The target is a protein from a Cytophagales bacterium that contains the C-terminal domain of large ribosomal subunit protein bL9. The site of interest spans helices, strands and nearby loops, with a mix of hydrophobic and charged side chains.

Target sequence: MLIHFGIAVLEIKTEAGDSGRIFEAVTTLQISDALKASSDIDVDRKKISFKGEVKNVGEYEAEIDLHKLVKKDVKFIVVAE

The starting binder is an antibody Fv: VH: QVQLVQSGAEVKKPGSSVKVSCKASGGSISSNKLSWVRQAPGQGLEWMGWINPFFDKINYAQKFQGRVIITADESSNTAYMELNSLKSEDTAVYYCAKNNNTVSISPKNLTANRKEIWGQGTMVTVSS VL: DIVLTQTPLSLPVSLGDQASISCRSSQSVLDSNGNTYLHWYLQKPGQSPKLLIYKVSNRASGVPDRFSGSGSGTDFTLKISRVEAEDLGVYFCSQKGDRLQYTFGAGTKLELK

In silico complex, binder last:
């Protein structure tokens, strides 16, 4: 299944409770690792920010600050393992 | 399923340029990085560079910096590799290759459900 | 550039043999995020290379479980538990490190005795 922005699907697998609430924070380092693995994009984790709170399983976006005037939104999916 | 079809064989003189095309079907040229790799006759593989159109990023091998231009045209779903100032040592089969689109990460592990698709190769012969 | 040295360069086998191929790097291929992007490819005669193993030990889609990869630091190994005719060809290791400068080993030709 392809994500709408023409980018690799990024999944973050983590432990979740019955309500879907995750027990560990999803980190920008995980996004940085995923981008390097999927797309060979080497982005400092400090240039990555989440667009909202990531507290449950679901779909989210992270903003990647590539350059002063260039920002890209990357979708990722948090799933229960 | 993504397929990559490359342009036909070319014979070139030293000092000229070649531009090899790589057309994608069954998926977007922009969905992940696309790499160029060459193989001289009877020799191993040599990476030339990649382009990631979504992130507007290009990464060239240091050996080819200044001689290679990699581009992508989203409207034709085609990537290109242009190699300038050709020498006899540039005689090789040139391949394009494209990576998969799924990466899973957990606190202790990063795995990918990867498929890597290669074009059929384009023979470029540089001779006087 | 990181140099990858493969041994042996030629590996004659009989069908059903176990095969082992070594790839040694001139320096660590561990990246700054703790990942090791050491991959293995198989190129069969007249064909394009095909990804076999990625990140040291992960099999690509459709690769049989008789293929396994291992290693760390600078020393990496590809093993084939029971060689089949379809496994014959040239095996290459590759890496990208922190500089994202990919290099390949010179190859190991797996061939019948």
């Amino acid at each position: 299944m392809l994500i709408h922005f023409g980018i690799a699907v990024l999944e973050i697998k983590t432990e979740a409770g019955d309500s879907g609430r995750i027990f560990e924070a999803v980190t920008t380092l995980q996004i940085s690792d995923a981008l390097k693995a999927s797309s060979d994009i080497d982005v400092d984790r400090k240039k990555i920010s989440f667009k909202g709170e990531v507290k449950n399983v679901g779909e989210y976006e992270a903003e990647i600050d590539l350059h002063k005037l260039v920002k890209k939104d990357v979708k990722f999916i948090v799933v229960a393992e | 399923q993504v397929q990559l079809v490359q342009s036909g064989a070319e014979v070139k003189k030293p000092g000229s340029s070649v531009k090899v095309s790589c057309k994608a079907s069954g998926g977007s040229i922009s969905s992940n990085k696309l790499s160029w790799v060459r193989q001289a006759p009877g020799q191993g593989l040599e990476w030339m560079g990649w382009i990631n159109p979504f992130f507007d990023k290009i990464n060239y091998a240091q050996k080819f910096q200044g001689r290679v231009i990699i581009t992508a045209d989203e409207s034709s779903n085609t990537a290109y590799m242009e190699l300038n100032s050709l020498k006899s040592e540039d005689t090789a089969v040139y391949y394009c290759a494209k990576n998969n689109n799924t990466v899973s990460i957990s606190p202790k592990n990063l795995t990918a459900n990867r498929k890597e698709i290669w074009g059929q190769g384009t023979m470029v012969t540089v001779s006087s | 550039d990181i140099v990858l040295t493969q041994t042996p360069l030629s590996l004659p086998v009989s069908l059903g043999d176990q095969a082992s191929i070594s790839c040694r790097s001139s320096q660590s291929v561990l990246d700054s995020n703790g990942n090791t992007y050491l991959h293995w490819y198989l190129q069969k005669p007249g064909q394009s290379p095909k990804l076999l193993i990625y990140k040291v030990s992960n099999r690509a889609s459709g690769v049989p479980d008789r293929f396994s990869g291992s290693g760390s630091g600078t020393d990496f190994t590809l093993k084939i538990s029971r060689v089949e005719a379809e496994d014959l060809g040239v095996y290459f290791c590759s890496q990208k490190g922190d500089r994202l400068q990919y290099t390949f080993g010179a190859g190991t030709k797996l061939e019948l005795k």

Binder residues carry H: for the heavy chain or L: for the light chain, and target residues have no prefix. Numbering is sequential along each chain. All structures and binding outcomes here come from computed models, with nothing measured. Each design is built on the best so far, the incumbent, and compared with it. The first incumbent, the starting Fv, cannot be placed reliably on the target.

Does the H:F55D variant represent an improvement in binding to the target?

Result: No, it is a predicted regression. An aromatic ring in CDR-H2 gives way to a small acid. Neither version has a dependable pose, so contacts cannot explain the loss.

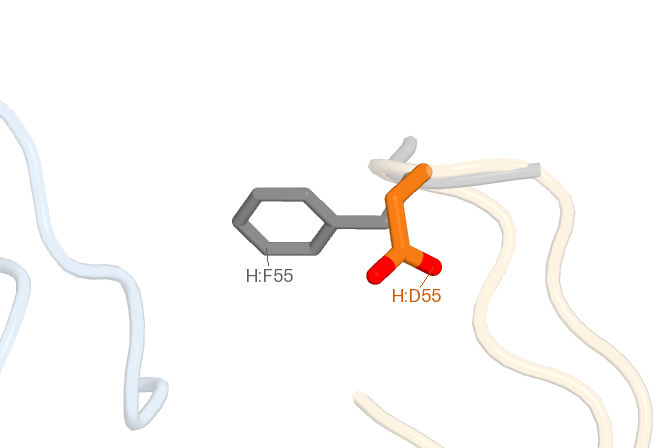
H:F55D with the old binder overlaid on the new pose, old side chain gray and new orange; target residues, blue in other close-ups, are too distant to draw. Only one of the repeated predictions is pictured each time, with dashes for its possible hydrogen bonds; the discussion ignores those that don't recur across predictions.

If the H:S30D + L:N33K variant were made, would it lose grip on the target?

Result: Yes, its grip is expected to loosen. CDR-H1 gains a negative charge and CDR-L1 a positive one. The pose remains uncertain, and neither substitution can be blamed alone.

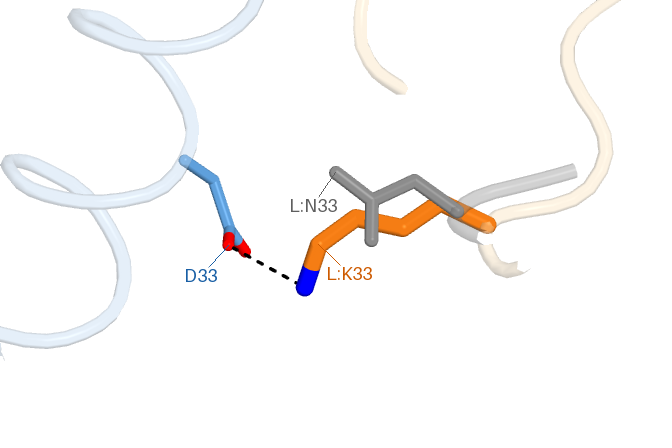
L:N33K near target D33, with the old binder overlaid on the new pose.

Would H:N100L + H:S106A + H:L110A disrupt binding to the target?

Result: No, predicted binding looks undisturbed. Of these CDR-H3 residues, H:A106 grazes K13, while H:L100 and H:A110 make no lasting contact. With no clear gain, the starting Fv stays the incumbent.

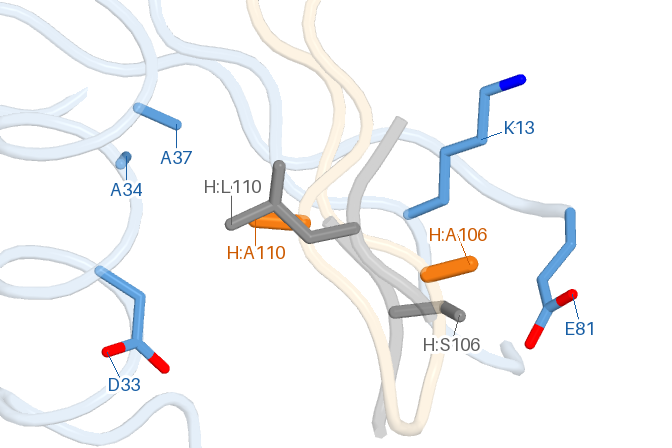
H:L110A and H:S106A with target K13, D33, A34, A37 and E81.

Is H:T102S + L:N33F + L:G97S something I'd regret ordering, binding-wise?

Result: Probably; modelled binding gets worse. The design removes a methyl group in CDR-H3, adds a ring in CDR-L1 and replaces a flexible glycine in CDR-L3. Without a trustworthy pose, the cause stays open.

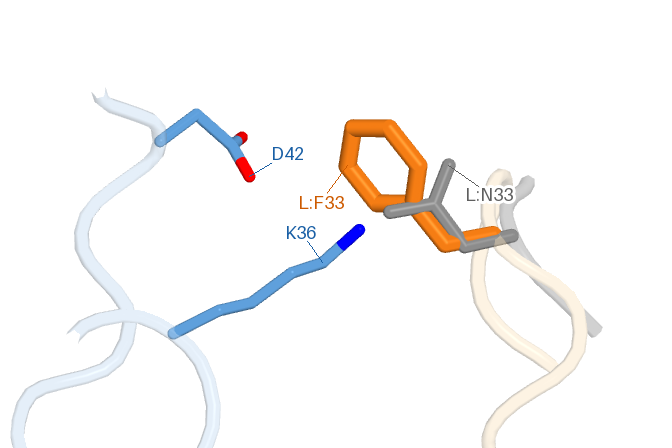
L:N33F near target K36 and D42, with the old binder overlaid on the new pose.

Does L:Y102I strengthen how the binder holds onto the target?

Result: No, binding is predicted to weaken. Isoleucine removes both the ring and the hydroxyl of this CDR-L3 tyrosine, but the placement is too uncertain to show which matters.

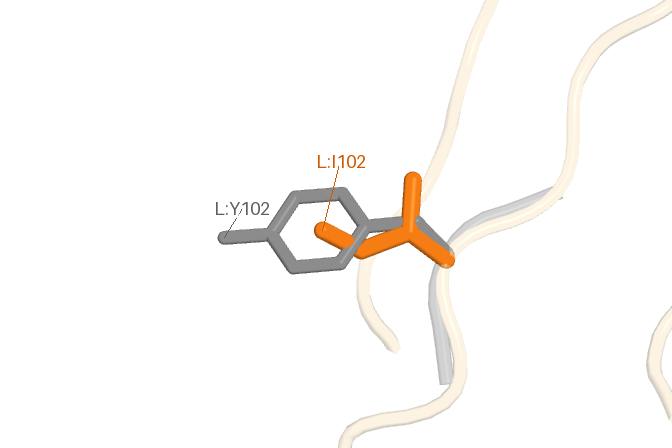
L:Y102I with the old binder overlaid on the new pose and no target residue close enough to draw.

Does the L:Y37P variant improve binding to the target?

Result: No, the computed outcome is a regression. Proline restricts the backbone and lacks an amide hydrogen, so it may distort CDR-L1, though there is no settled interface to check this against.

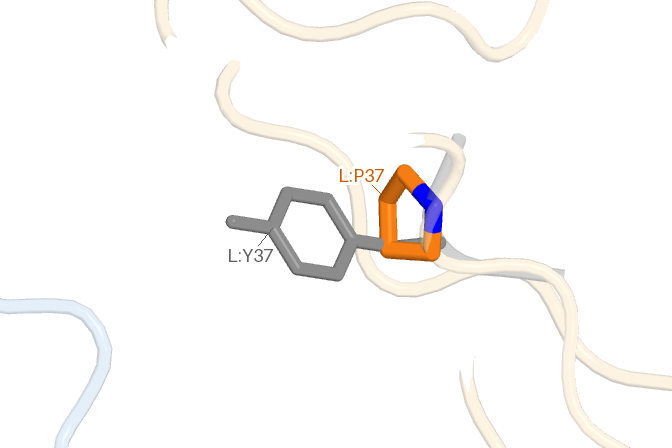
L:Y37P with the old binder overlaid on the new pose and no target residue in range.

If the H:A112V + L:N33F variant were made, would it lose grip on the target?

Result: No, its predicted grip tightens, and it becomes the incumbent. Contacts can now be read: H:V112 in CDR-H3 rests against A37, and L:F33 in CDR-L1 brushes D33 on the same target helix. Valine's extra nonpolar surface plausibly suits the alanine. Still, L:N33F also appears in an earlier losing design, and neither substitution is tested alone, so the credit belongs to the pair.

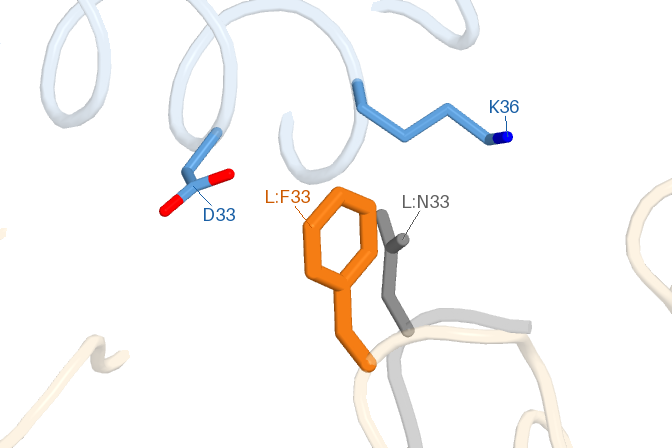
L:N33F near target D33 and K36, with the old binder overlaid on the new pose.

Would H:P107R disrupt binding to the target?

Result: No, it enhances modelled binding and is carried forward. The CDR-H3 proline only skims K13, E24 and E81, whereas arginine forms a salt bridge with E24. Nearby, H:S104 now meets E11, and H:I105 leaves A34 for I12 and D33. The gain may reflect both the charge pairing and a backbone freed from proline's ring.

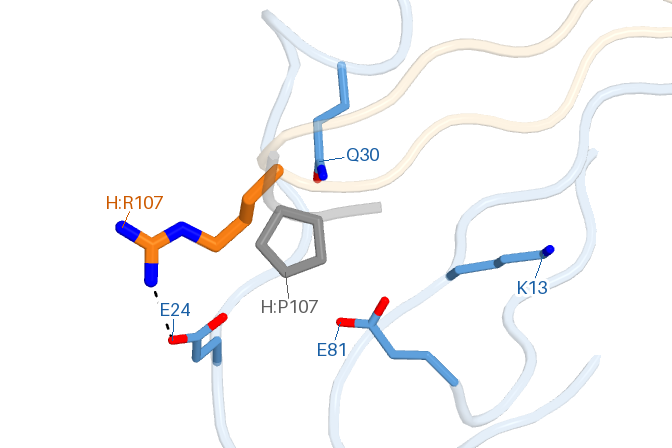
H:P107R with target K13, E24, Q30 and E81.

Is L:Y102G something I'd regret ordering?

Result: Probably; predicted binding gets far worse. In the incumbent, this CDR-L3 tyrosine hydrogen-bonds to D40 in a target loop. Glycine has no side chain to do so, and the design loses its defined pose. Isoleucine also fares badly here, which suggests that hydrophobic bulk alone cannot replace the tyrosine.

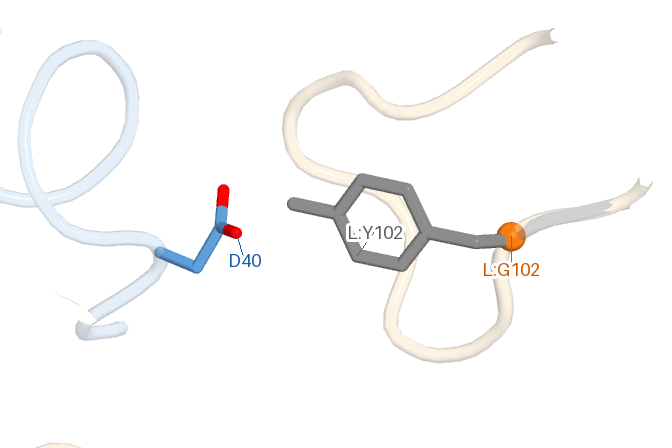
L:Y102G near target D40, with the variant overlaid on the earlier pose.

Does H:W50K + H:R107Y + L:K96V strengthen the binder's hold?

Result: No, computed binding gets much weaker. In the incumbent, H:W50 in CDR-H2 lies against D40, L:K96 in CDR-L3 forms a salt bridge with that acid, and H:R107 pairs with E24. The variant cannot be placed with confidence. Tyrosine and valine cannot make those salt bridges, a likely cost, but the individual effects are not separable.

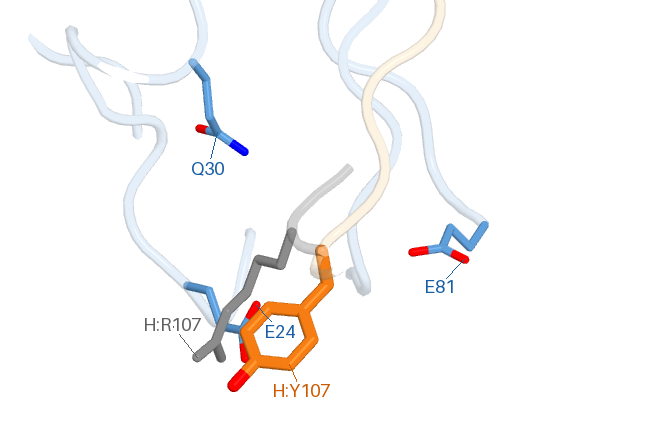
H:R107Y with target E24, Q30 and E81.

Does the H:V103Y variant represent an improvement in binding?

Result: No, it is a large predicted regression. H:V103 in CDR-H3 makes backbone hydrogen bonds with the backbone of V9 and E11, like a neighboring strand in a sheet. Its side chain nestles among L10, A34 and S38. With tyrosine, no reliable pose emerges. The ring is probably too large for this space between strand and helix, and may pry the backbones apart.

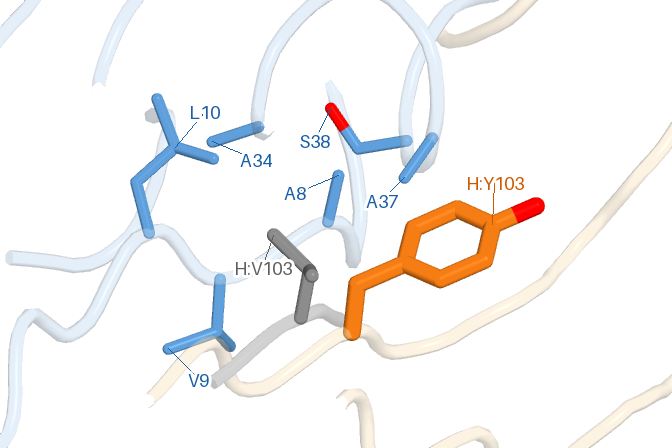
H:V103Y with target A8, V9, L10, A34, A37 and S38.

If the L:L100S variant were made, would it lose grip on the target?

Result: No, its grip is expected to tighten, making it the new incumbent. The CDR-L3 leucine leans on D40, while serine hydrogen-bonds to K36. A small hydroxyl seems a better match for this charged patch than a greasy side chain. Elsewhere, H:S31 gains contact with G6 and H:V103 with A37, while H:I105 lets go of D33.

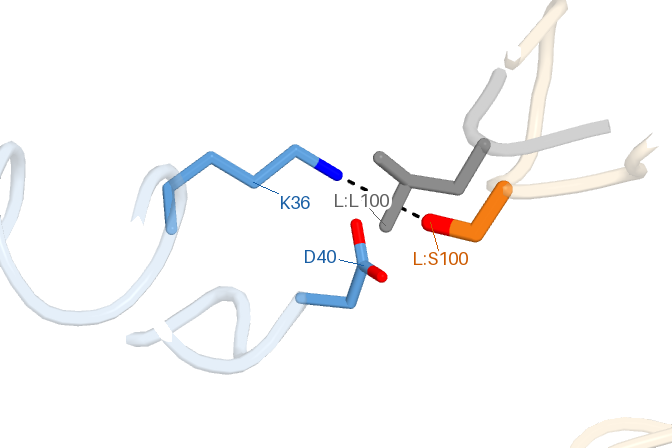
L:L100S with target K36 and D40.

Would L:R99K disrupt binding to the target?

Result: Yes, binding is predicted to suffer. Neither arginine nor lysine at this CDR-L3 position steadily touches the target. H:S31 loses G6 and H:R107 loses a hydrogen bond to the A25 backbone, although H:R107 gains packing against E24 and L:K96 against D40. The effect may be indirect; the contacts give no clear cause.

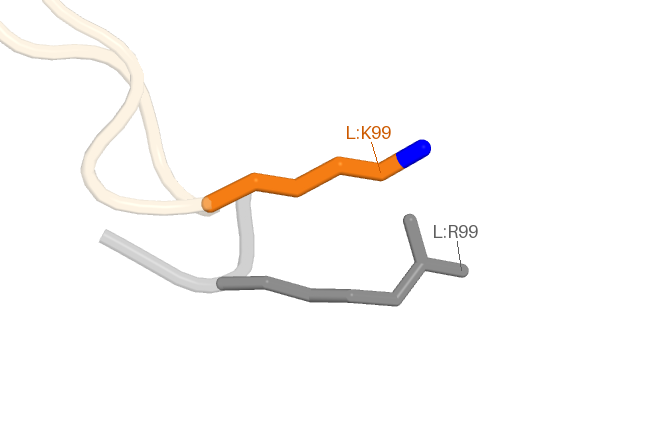
L:R99K, with no target residue near enough to draw.

Is H:L34I + H:T102S + H:N113L something I'd regret ordering, binding-wise?

Result: No, it improves modelled binding, and all three substitutions are kept. In CDR-H3, H:S102 retains threonine's contact with V9 and adds a hydrogen bond to its backbone. H:N101 switches its hydrogen bond from the backbone of S38 to that of A37. Neither H:34 in CDR-H1 nor H:113 in CDR-H3 has a steady target contact before or after. The serine's bond is a tempting explanation, but H:T102S is never tested alone and also appears in an earlier losing combination.

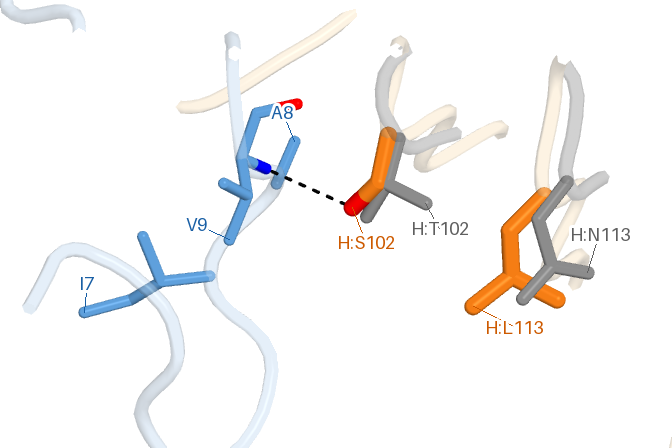
H:T102S and H:N113L with target I7, A8 and V9.

Does H:W50H + H:S104K + H:R107K strengthen how the binder holds onto the target?

Result: No, predicted binding gets far weaker. Histidine loses the tryptophan's contact with D40. H:K104 still touches E11 but lacks serine's hydrogen bond, and H:K107 pairs with E81 where arginine holds E24 and the A25 backbone.

The whole pose shifts. H:S31 gains a backbone hydrogen bond with G6, and H:F54 meets F5 and I41, but H:K33 loses its salt bridge with D40 and H:F55 leaves L35 and V74. The new contacts apparently fail to compensate, and no single substitution can be blamed.

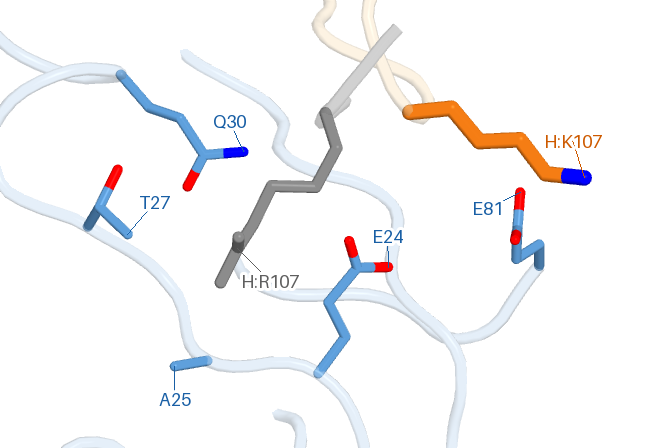
H:R107K with target E24, A25, T27, Q30 and E81.

Does H:R107K on its own represent an improvement in binding?

Result: No; computed binding is about the same, and the incumbent keeps its arginine. Lysine preserves the salt bridge with E24 but drops the hydrogen bond to A25, suggesting that positive charge matters more than that bond. The previous design's large loss therefore probably involves H:W50H, H:S104K or an interplay among its substitutions.

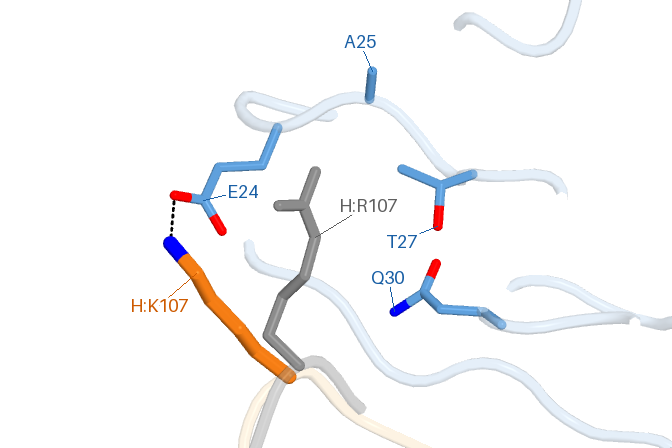
H:R107K with target E24, A25, T27 and Q30.

If the H:S104G variant were made, would it lose grip on the target?

Result: Yes, its predicted grip loosens sharply. This CDR-H3 serine sits against E11 and hydrogen-bonds to it, while glycine scarcely reaches E11 or K13. H:S102 and H:R107 also lose their bonds to the backbones of V9 and A25, and H:N101 moves from A37 back to S38. Losing the hydroxyl and adding flexibility may together unsettle the loop.

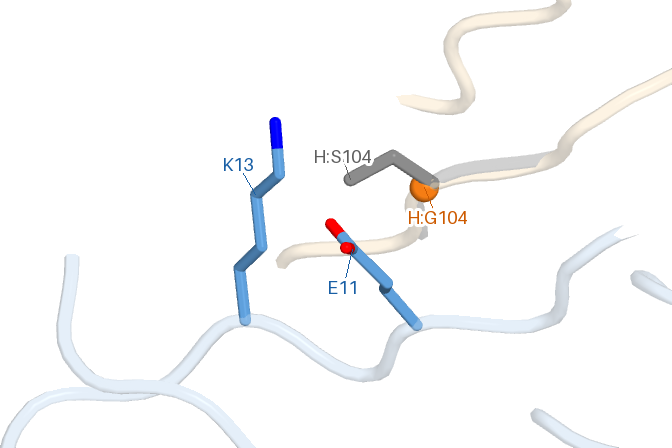
H:S104G with target E11 and K13.

Would H:N109S disrupt binding to the target?

Result: No, it is predicted to enhance binding and joins the incumbent. Neither residue at this CDR-H3 position makes a lasting target contact. The gains appear in CDR-H2, where H:N52 hydrogen-bonds to the backbone of S39 and H:F55 settles against that residue. A subtle change in loop shape could be responsible, but the contacts do not show how.

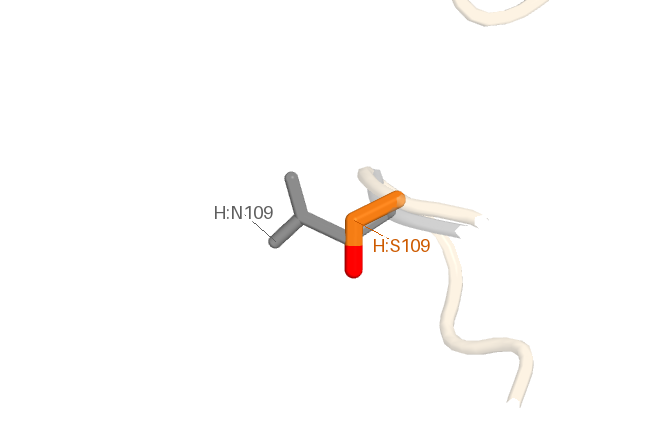
H:N109S, with no target residue close enough to draw.

That last design is the best overall, with far better predicted binding than the start and a confidently modelled interface. It carries H:L34I + H:T102S + H:P107R + H:N109S + H:A112V + H:N113L + L:N33F + L:L100S.

Final sequence: VH: QVQLVQSGAEVKKPGSSVKVSCKASGGSISSNKISWVRQAPGQGLEWMGWINPFFDKINYAQKFQGRVIITADESSNTAYMELNSLKSEDTAVYYCAKNNNSVSISRKSLTVLRKEIWGQGTMVTVSS VL: DIVLTQTPLSLPVSLGDQASISCRSSQSVLDSFGNTYLHWYLQKPGQSPKLLIYKVSNRASGVPDRFSGSGSGTDFTLKISRVEAEDLGVYFCSQKGDRSQYTFGAGTKLELK

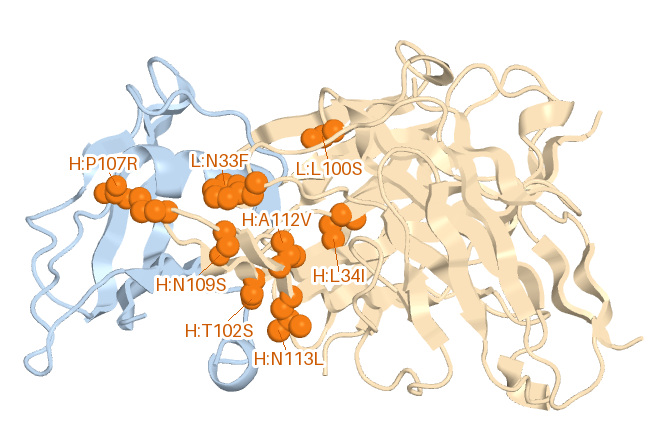
The whole final complex, with the target pale blue, the binder pale orange and side chains that differ from the start as orange spheres.

So what does this target want from a binder? The predictions favor a CDR-H3 that runs along the target's strand, with H:V103 and H:I105 bonding backbone to backbone with V9, E11 and K13. They favor a compact hydrophobic side chain at H:103, a small hydroxyl at H:104 and a long positive side chain at H:107. Arginine and lysine fare similarly there, although in the final model arginine touches E24 and bonds to the A25 backbone without a salt bridge. H:S102 bonds to the V9 backbone, while H:L110 covers D33 and A37, and H:L113 now reaches L2 and I3.

The other anchor is D40, held by salt bridges from H:K33 and L:K96, hydrogen bonds from L:S100 and L:Y102, and the ring of H:W50. Positive charges and hydroxyl groups appear to suit this spot. Beside it, the aromatic H:F55 lies on a largely hydrophobic patch of L35, S39, I41, L66 and V74.

The predictions argue against a bulky ring at H:103, glycine at H:104, an acid at H:55, proline at L:37 and removing the tyrosine at L:102. Combinations that replace H:W50 or L:K96 also fare poorly. Even positions with no steady target contact deserve care, since modelled binding falls with L:R99K and rises with H:N109S.